The binder, a nanobody, covered a largely helical face of an anti-sigma factor from Actinomycetes, along with a short loop between helices. This surface mixed acidic and basic side chains with nonpolar ones.

Target sequence, possibly a single domain of the protein: MRIDQCRDVVELATAYLEDALPPEEARAVEAHLAGCPGCTTYVDQMRRTVRELGSLEDDPLPAEVRTALLEALRDRRRTT

Starting binder sequence: QVQLVESGGGLVQAGGSLRLSCAASGRTSSIKVMGWFRQAPGKEREFVAAIRWSHGATYYADSVKGRFTISRDNAKNTVYLQMNSLKPEDTAVYYCAAQDLAGTVGAAGYYDYWGQGTQVTVSS

In silico complex, binder last:
């Protein structure tokens, strides 16, 4: 599988961060990130936001909440 | 919280073998990647090996490929680093680390949890 467009990374970022992608897709995302600072910044911002919200609580965010948060961040990016 | 505990370090002669273990405890269902880093005296910490939890894909630094093998036991939330054909330059403190959100496996900054380290010394 090849990932040639930044839009493809936006669609796959949540599954990538959750380690839910098949290995060949995960490698394709990583290869694109290595060559694309904009996508790397985007994914790092998603990661940082989830970590910052989790740090406001004594426990890590439940998996379902974390996935919903990541998807909300993806949707906000699409509309701005 | 996730706690990581390394074991299996020690002194070994060049050409010998050691097997490191890293046991994870706590909220381990969130772990996405487990890996090993090492730091020799006066050097920066460097990536050694990692394994992605969901599919078991493995990654190695070029300096250890063919000599080291990372593996896992999902039932025990444990990863292993089998180190063969050890060289004096492998002497370092070895750290187990885990990513709670998956990222580049070779970048220390993407690892959320770290063990205390275990010393490996390879004599010539």
């Amino acid at each position: 599988m090849r990932i040639d467009q930044c839009r493809d990374v936006v669609e796959l970022a949540t599954a990538y961060l959750e380690d839910a992608l098949p290995p060949e897709e995960a490698r394709a995302v990583e290869a694109h990130l290595a060559g694309c600072p904009g996508c790397t910044t985007y994914v790092d911002q998603m990661r940082r936001t989830v970590r910052e919200l989790g740090s406001l609580e004594d426990d890590p965010l439940p998996a379902e909440v974390r996935t919903a948060l990541l998807e909300a961040l993806r949707d906000r990016r699409r509309t701005t | 919280q996730v706690q990581l505990v390394e074991s299996g370090g020690g002194l070994v002669q060049a050409g010998g073998s050691l097997r490191l273990s890293c046991a994870a405890s706590g909220r381990t269902s969130s772990i996405k990647v487990m890996g090993w880093f090492r730091q020799a005296p006066g050097k920066e910490r460097e990536f050694v090996a990692a394994i992605r939890w969901s599919h078991g894909a493995t990654y190695y630094a070029d300096s250890v490929k063919g000599r080291f093998t990372i593996s896992r036991d999902n039932a025990k939330n444990t990863v292993y680093l089998q180190m063969n054909s050890l060289k004096p330059e492998d002497t370092a403190v070895y750290y187990c680390a885990a990513q709670d959100l998956a990222g580049t496996v070779g970048a220390a900054g993407y690892y959320d949890y770290w063990g205390q380290g275990t010393q490996v010394t390879v004599s010539s």

All structures and binding outcomes were computed, and none was measured. Residues were numbered sequentially along each chain, without an antibody numbering scheme. Each variant was compared with the parent sequence, meaning the best design up to that point.

In the starting model, CDR2 lay along the target loop around D19, while CDR3 reached target L17, R47 and V50. Salt bridges joined binder K32 to target E18 and binder D112 to target R51.

With S30G+D100L+L101T, binding was expected to decrease relative to the parent sequence. Binder S30, in CDR1, had only grazed target R66. In CDR3, D100 had formed a salt bridge with R66, and L101 had packed against target L17, R47, V50 and R66. The variant could not be placed reliably on the target. Leucine cannot form that salt bridge, and threonine offers less nonpolar surface than leucine, so either change may have contributed.

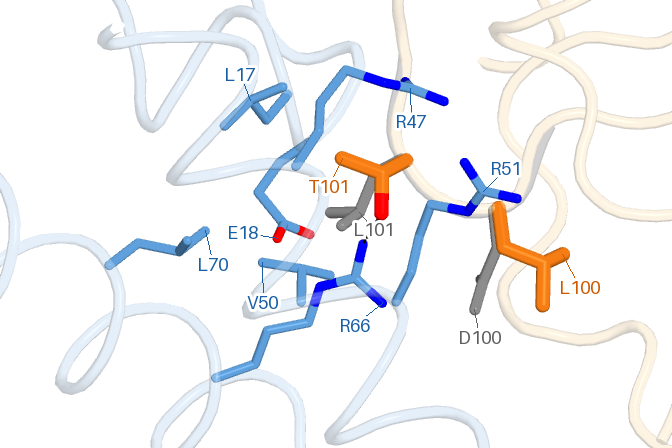
Binder L101T and D100L near target L17, R47, V50 and R66, with old side chains in gray, new ones in orange and target residues in blue. Each close-up shows one of several predicted models, with close polar atoms joined by dashes; the text goes by what most predictions agree on, which may be fewer bonds.

The predicted affinity of H55L+A102D declined from that of the parent sequence, and its binding mode was uncertain. Binder H55 (CDR2) had hydrogen-bonded to the backbone of target L21, which a leucine side chain cannot do. Binder A102 (CDR3) had rested against target L17 and D19, where an aspartate might have been repelled by the neighboring acid.

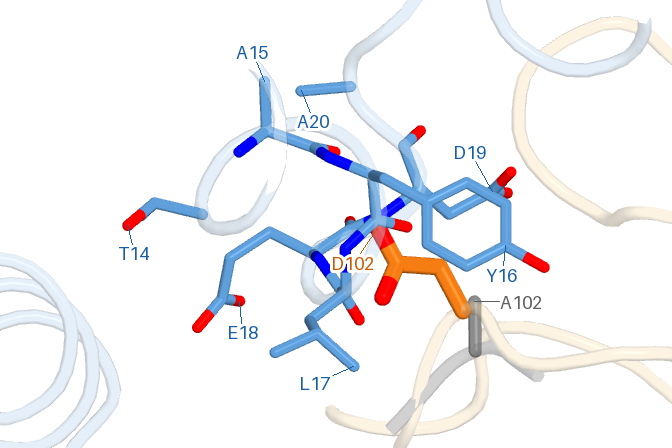
Binder A102D near target L17, E18 and D19, with the variant overlaid on the parent's pose.

For R52L+G103M, predicted binding deteriorated. Binder R52 (CDR2) had formed salt bridges with target D19 and E30, while G103 (CDR3) had brushed target Y16, E30 and R47. The substitutions removed a charge and added a flexible nonpolar chain, but no dependable complex emerged to show which mattered.

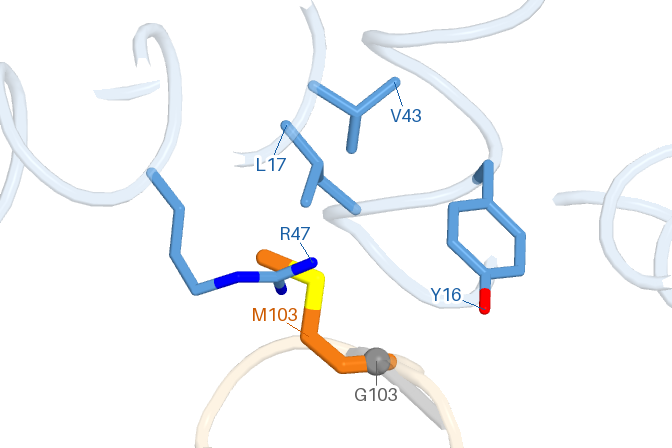
Binder G103M near target Y16, L17, V43 and R47, superimposed on the parent's pose.

The S54W+Y110H variant was expected to bind less well than the parent sequence. Binder S54 (CDR2) had hydrogen-bonded to target D19, and Y110 (CDR3) had hydrogen-bonded to target D44 and packed against R47. Tryptophan lacks the serine hydroxyl, and histidine has a shorter reach than tyrosine. The placement was too uncertain to separate these effects.

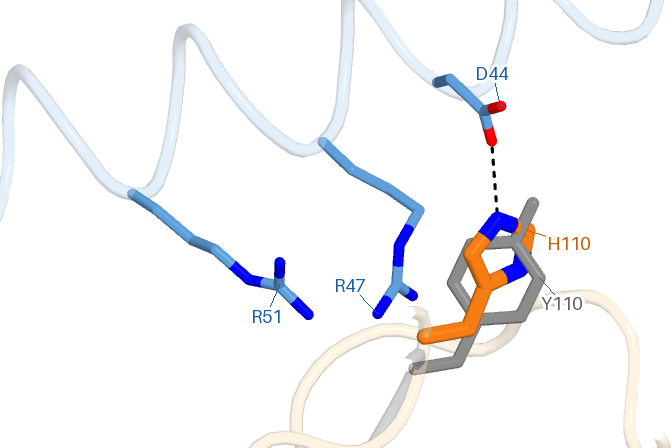
Binder Y110H beside target D44, R47 and R51.

Predicted affinity for R52F+A107S fell below that of the parent sequence, with no well-defined pose. Phenylalanine could not maintain the salt bridges from binder R52 to target D19 and E30, and binder A107 (CDR3) had made no consistent contact. In this sequence context, the ring may have gained too little packing to offset the lost charge.

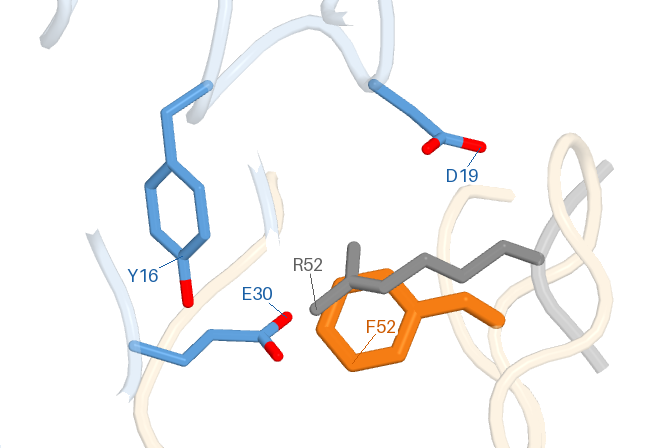
Binder R52F beside target Y16, D19 and E30.

The result for R27E+L101Q was weaker predicted binding. Binder R27 (CDR1) had packed on target P60, and its charge was reversed. Glutamine at binder position 101 introduced a polar amide where leucine had met target L17 and V50. That mismatch was a plausible cause, although the variant's position on the target remained unresolved.

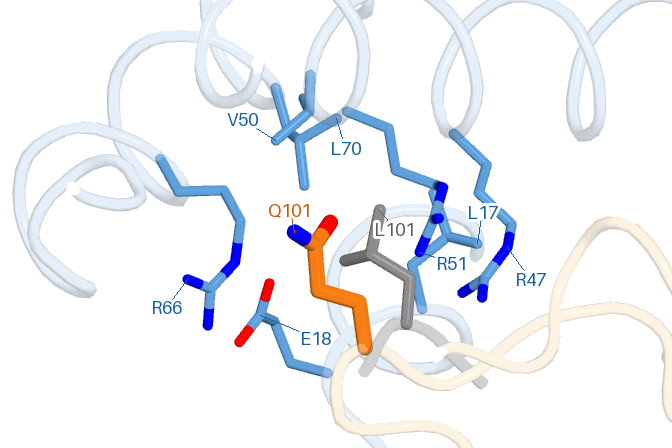
Binder L101Q among target L17, R47, V50 and R66.

Once W53R+L101D was introduced, binding was expected to decrease. Binder W53 (CDR2) had made only marginal contact with target D19, and no credible pose was obtained for the variant. Although target arginines flanked binder position 101, an aspartate there would probably have been costly to strip of water beside the nonpolar L17 and V50.

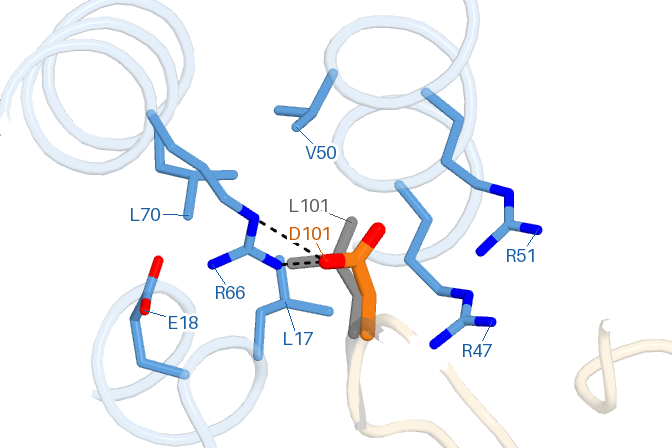
Binder L101D among target L17, R47, V50, R51 and R66.

The computed affinity of S54A+G103K was lower than that of the parent sequence, and the complex was poorly defined. Alanine removed the hydroxyl of binder S54 beside target D19. Lysine at binder position 103 brought a positive charge near target R47, which may have been unfavorable.

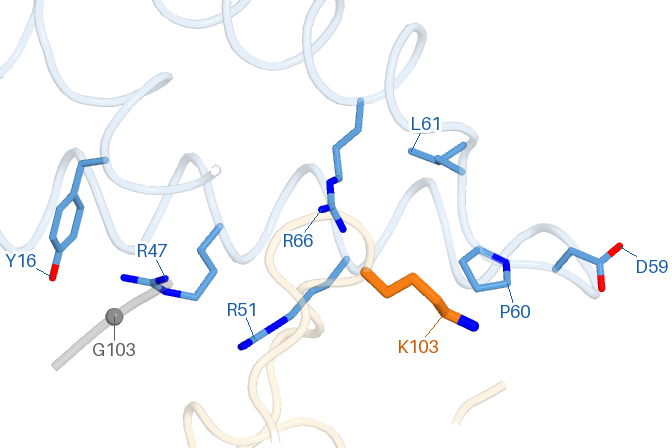
Binder G103K, laid onto the parent's pose, with target Y16, R47, R51 and R66.

For G103F+T104L, predicted binding improved greatly. Both CDR3 positions had previously done little more than skim the target. Binder F103 now packed against target Y16, L17, V43, D44 and R47, while L104 packed on target L33 and hydrogen-bonded through its backbone to Y16. The pair appeared to cover an underused nonpolar patch, although their separate contributions were unknown.

Elsewhere, binder R27 gained a salt bridge with target D59, and binder T58 and Y59 (CDR2) engaged target R27. Binder A102 lost its packing on target L17 and D19 and its hydrogen bond to R47. Both substitutions were carried into the new parent sequence.

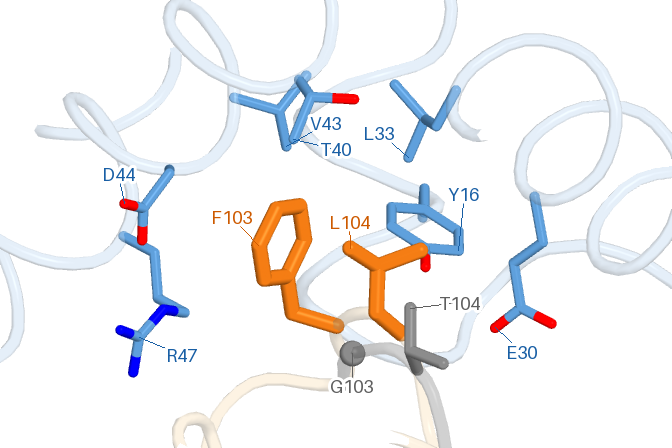
Binder G103F and T104L with target Y16, L33, V43, D44 and R47.

With R52Y+Y59V+Y110V, binding was expected to decrease sharply. Binder R52 had still paired with target D19 and E30, Y59 had packed on target R27, and Y110 on target R47. Exchanging both tyrosines for short valines while removing the charge may have weakened several parts of the interface at once, but no trustworthy pose was available to confirm this.

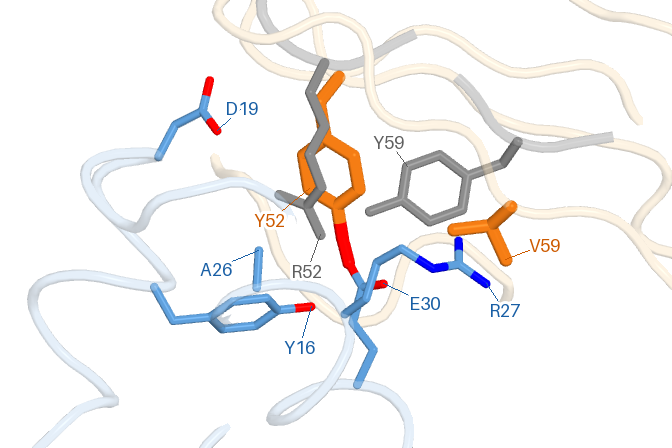
Binder R52Y and Y59V near target Y16, D19, R27 and E30.

The predicted affinity of R52F+S54W+Y59I was an improvement over the parent sequence. Binder F52 traded the salt bridges for packing on target Y16, D19 and A26. Binder W54 packed on target D19 and kept the backbone hydrogen bond to it, though the other hydrogen bonds of serine were lost. Binder I59 extended the contact with target R27 to E30. Binder H55 shifted from target P23 toward D19, A20 and L21, and binder R27 lost its salt bridge with target D59.

All three substitutions were retained. R52F and S54W had each appeared in a lower-ranked variant, so their value may have depended on each other, on I59 or on the remodeled CDR3.

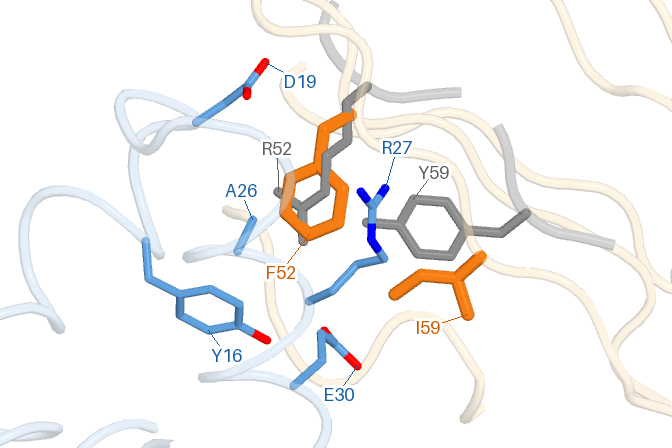
Binder R52F and Y59I with target Y16, D19, A26, R27 and E30.

In the case of I59K+L101Y, predicted binding deteriorated. Binder K59 formed a salt bridge with target E30 in place of the isoleucine packing on target R27 and E30. Binder Y101 kept the contacts of leucine, added target E18 and R66, and hydrogen-bonded to R66. Binder R27 also regained its salt bridge with target D59. These gains did not account for the decline, which might have reflected lost packing at position 59 or a poorer fit of the larger ring.

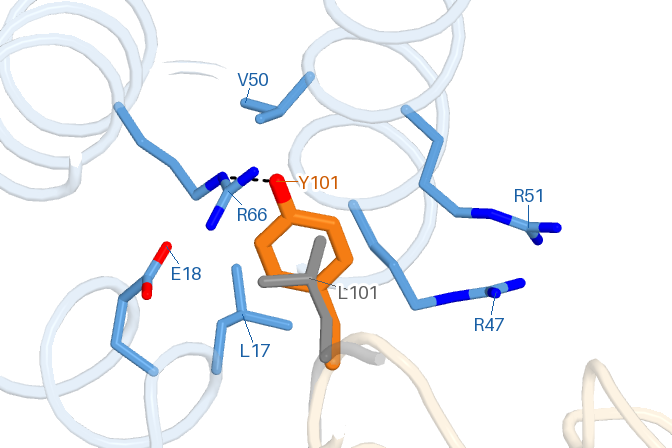
Binder L101Y among target L17, E18, R47, V50 and R66.

Binding of H55Y+T58I was expected to stay about level with the parent sequence. Binder Y55 packed on target D19, A20 and L21 but lacked the hydrogen bond from histidine to the D19 backbone. Binder I58, like threonine, scarcely reached target R27. Added packing may have balanced the lost bond, and neither substitution was kept.

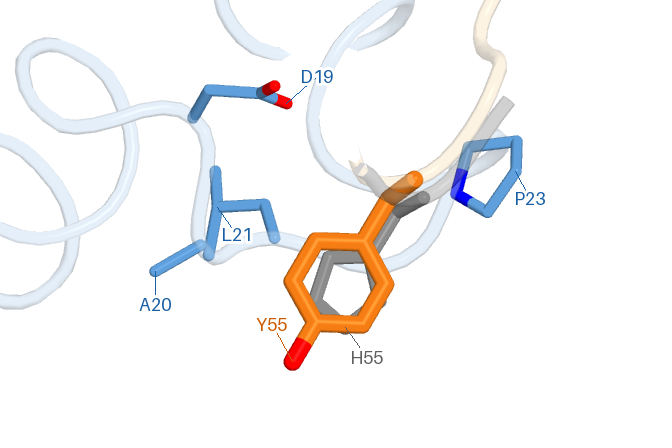
Binder H55Y beside target D19, A20, L21 and P23.

Predicted affinity for T58L+D100E rose above that of the parent sequence. Binder position 58 remained in only glancing contact with target R27. Binder D100 had by then merely grazed target R51, and E100 made no persistent contact. The contacts therefore did not explain the gain. The variant became the parent sequence.

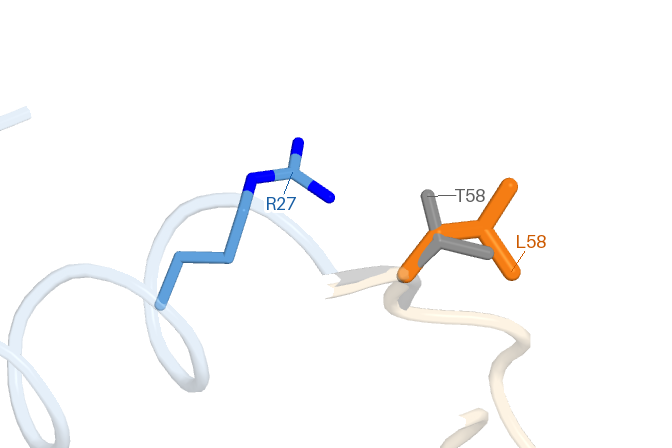
Binder T58L beside target R27.

The outcome for F52L+W54D+E100D was a severe loss of predicted binding, with no reliable binding mode. Binder F52 had packed on target Y16, D19, A26 and E30, and W54 on D19, whereas E100 had lacked a stable partner. Leucine offered less surface than phenylalanine, and D54 placed an acid next to target D19. Lost aromatic packing and charge repulsion were both plausible causes.

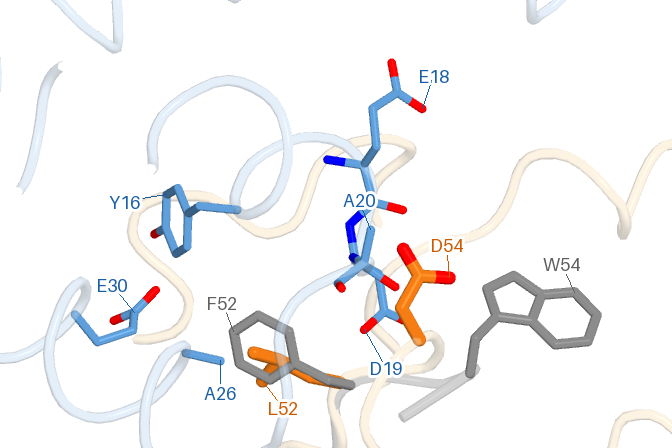
Binder F52L and W54D near target Y16, D19, A26 and E30, overlaid on the parent's pose.

With L101V+L104I, binding was expected to decrease. Binder V101 still touched target L17, R47 and V50 and added R51. Binder I104 preserved the backbone hydrogen bonds to target Y16 and E30 but no longer packed on L33, and binder K32 lost its salt bridge with target E18. Both new residues branch close to the backbone, which may have suited these sites less well than the shape of leucine.

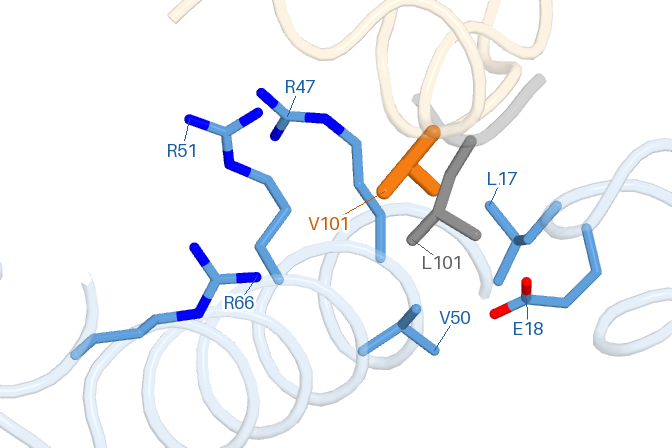
Binder L101V among target L17, R47, V50 and R51.

The best design overall carried R52F+S54W+T58L+Y59I+D100E+G103F+T104L. It was predicted to bind far better than the starting sequence, with a confidently modeled interface.

Final binder sequence: QVQLVESGGGLVQAGGSLRLSCAASGRTSSIKVMGWFRQAPGKEREFVAAIFWWHGALIYADSVKGRFTISRDNAKNTVYLQMNSLKPEDTAVYYCAAQELAFLVGAAGYYDYWGQGTQVTVSS

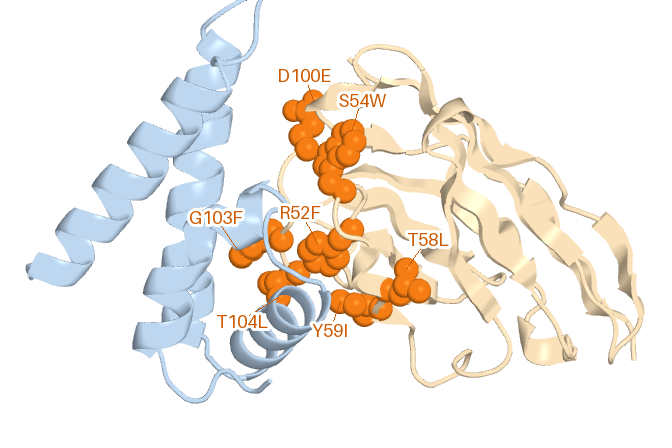
The final complex, with the target in pale blue, the binder in pale orange and side chains that differ from the start as orange spheres.

Taken together, the predictions favored nonpolar packing by CDR3 against the target helices. The preferred binder residues were leucine at 101 against target L17 and V50, phenylalanine at 103 against L33, T40, V43, D44 and R47, and leucine at 104 against L33. In CDR2, they favored F52, W54 and I59 in combination, covering target Y16, D19, A26, R27 and E30. Backbone hydrogen bonds to target Y16, L17, D19 and E30 accompanied this packing, as did binder Y110 on target R47 and the salt bridges from binder K32 to E18 and D112 to R51.

The predictions disfavored every variant that replaced binder L101 or Y110, put an acid at 54 or 102 near target D19, or put lysine at 59 or 103. Because substitutions were always tested in groups, these preferences remained inferences. On this charged surface, the models generally favored well-fitted nonpolar side chains over additional salt bridges.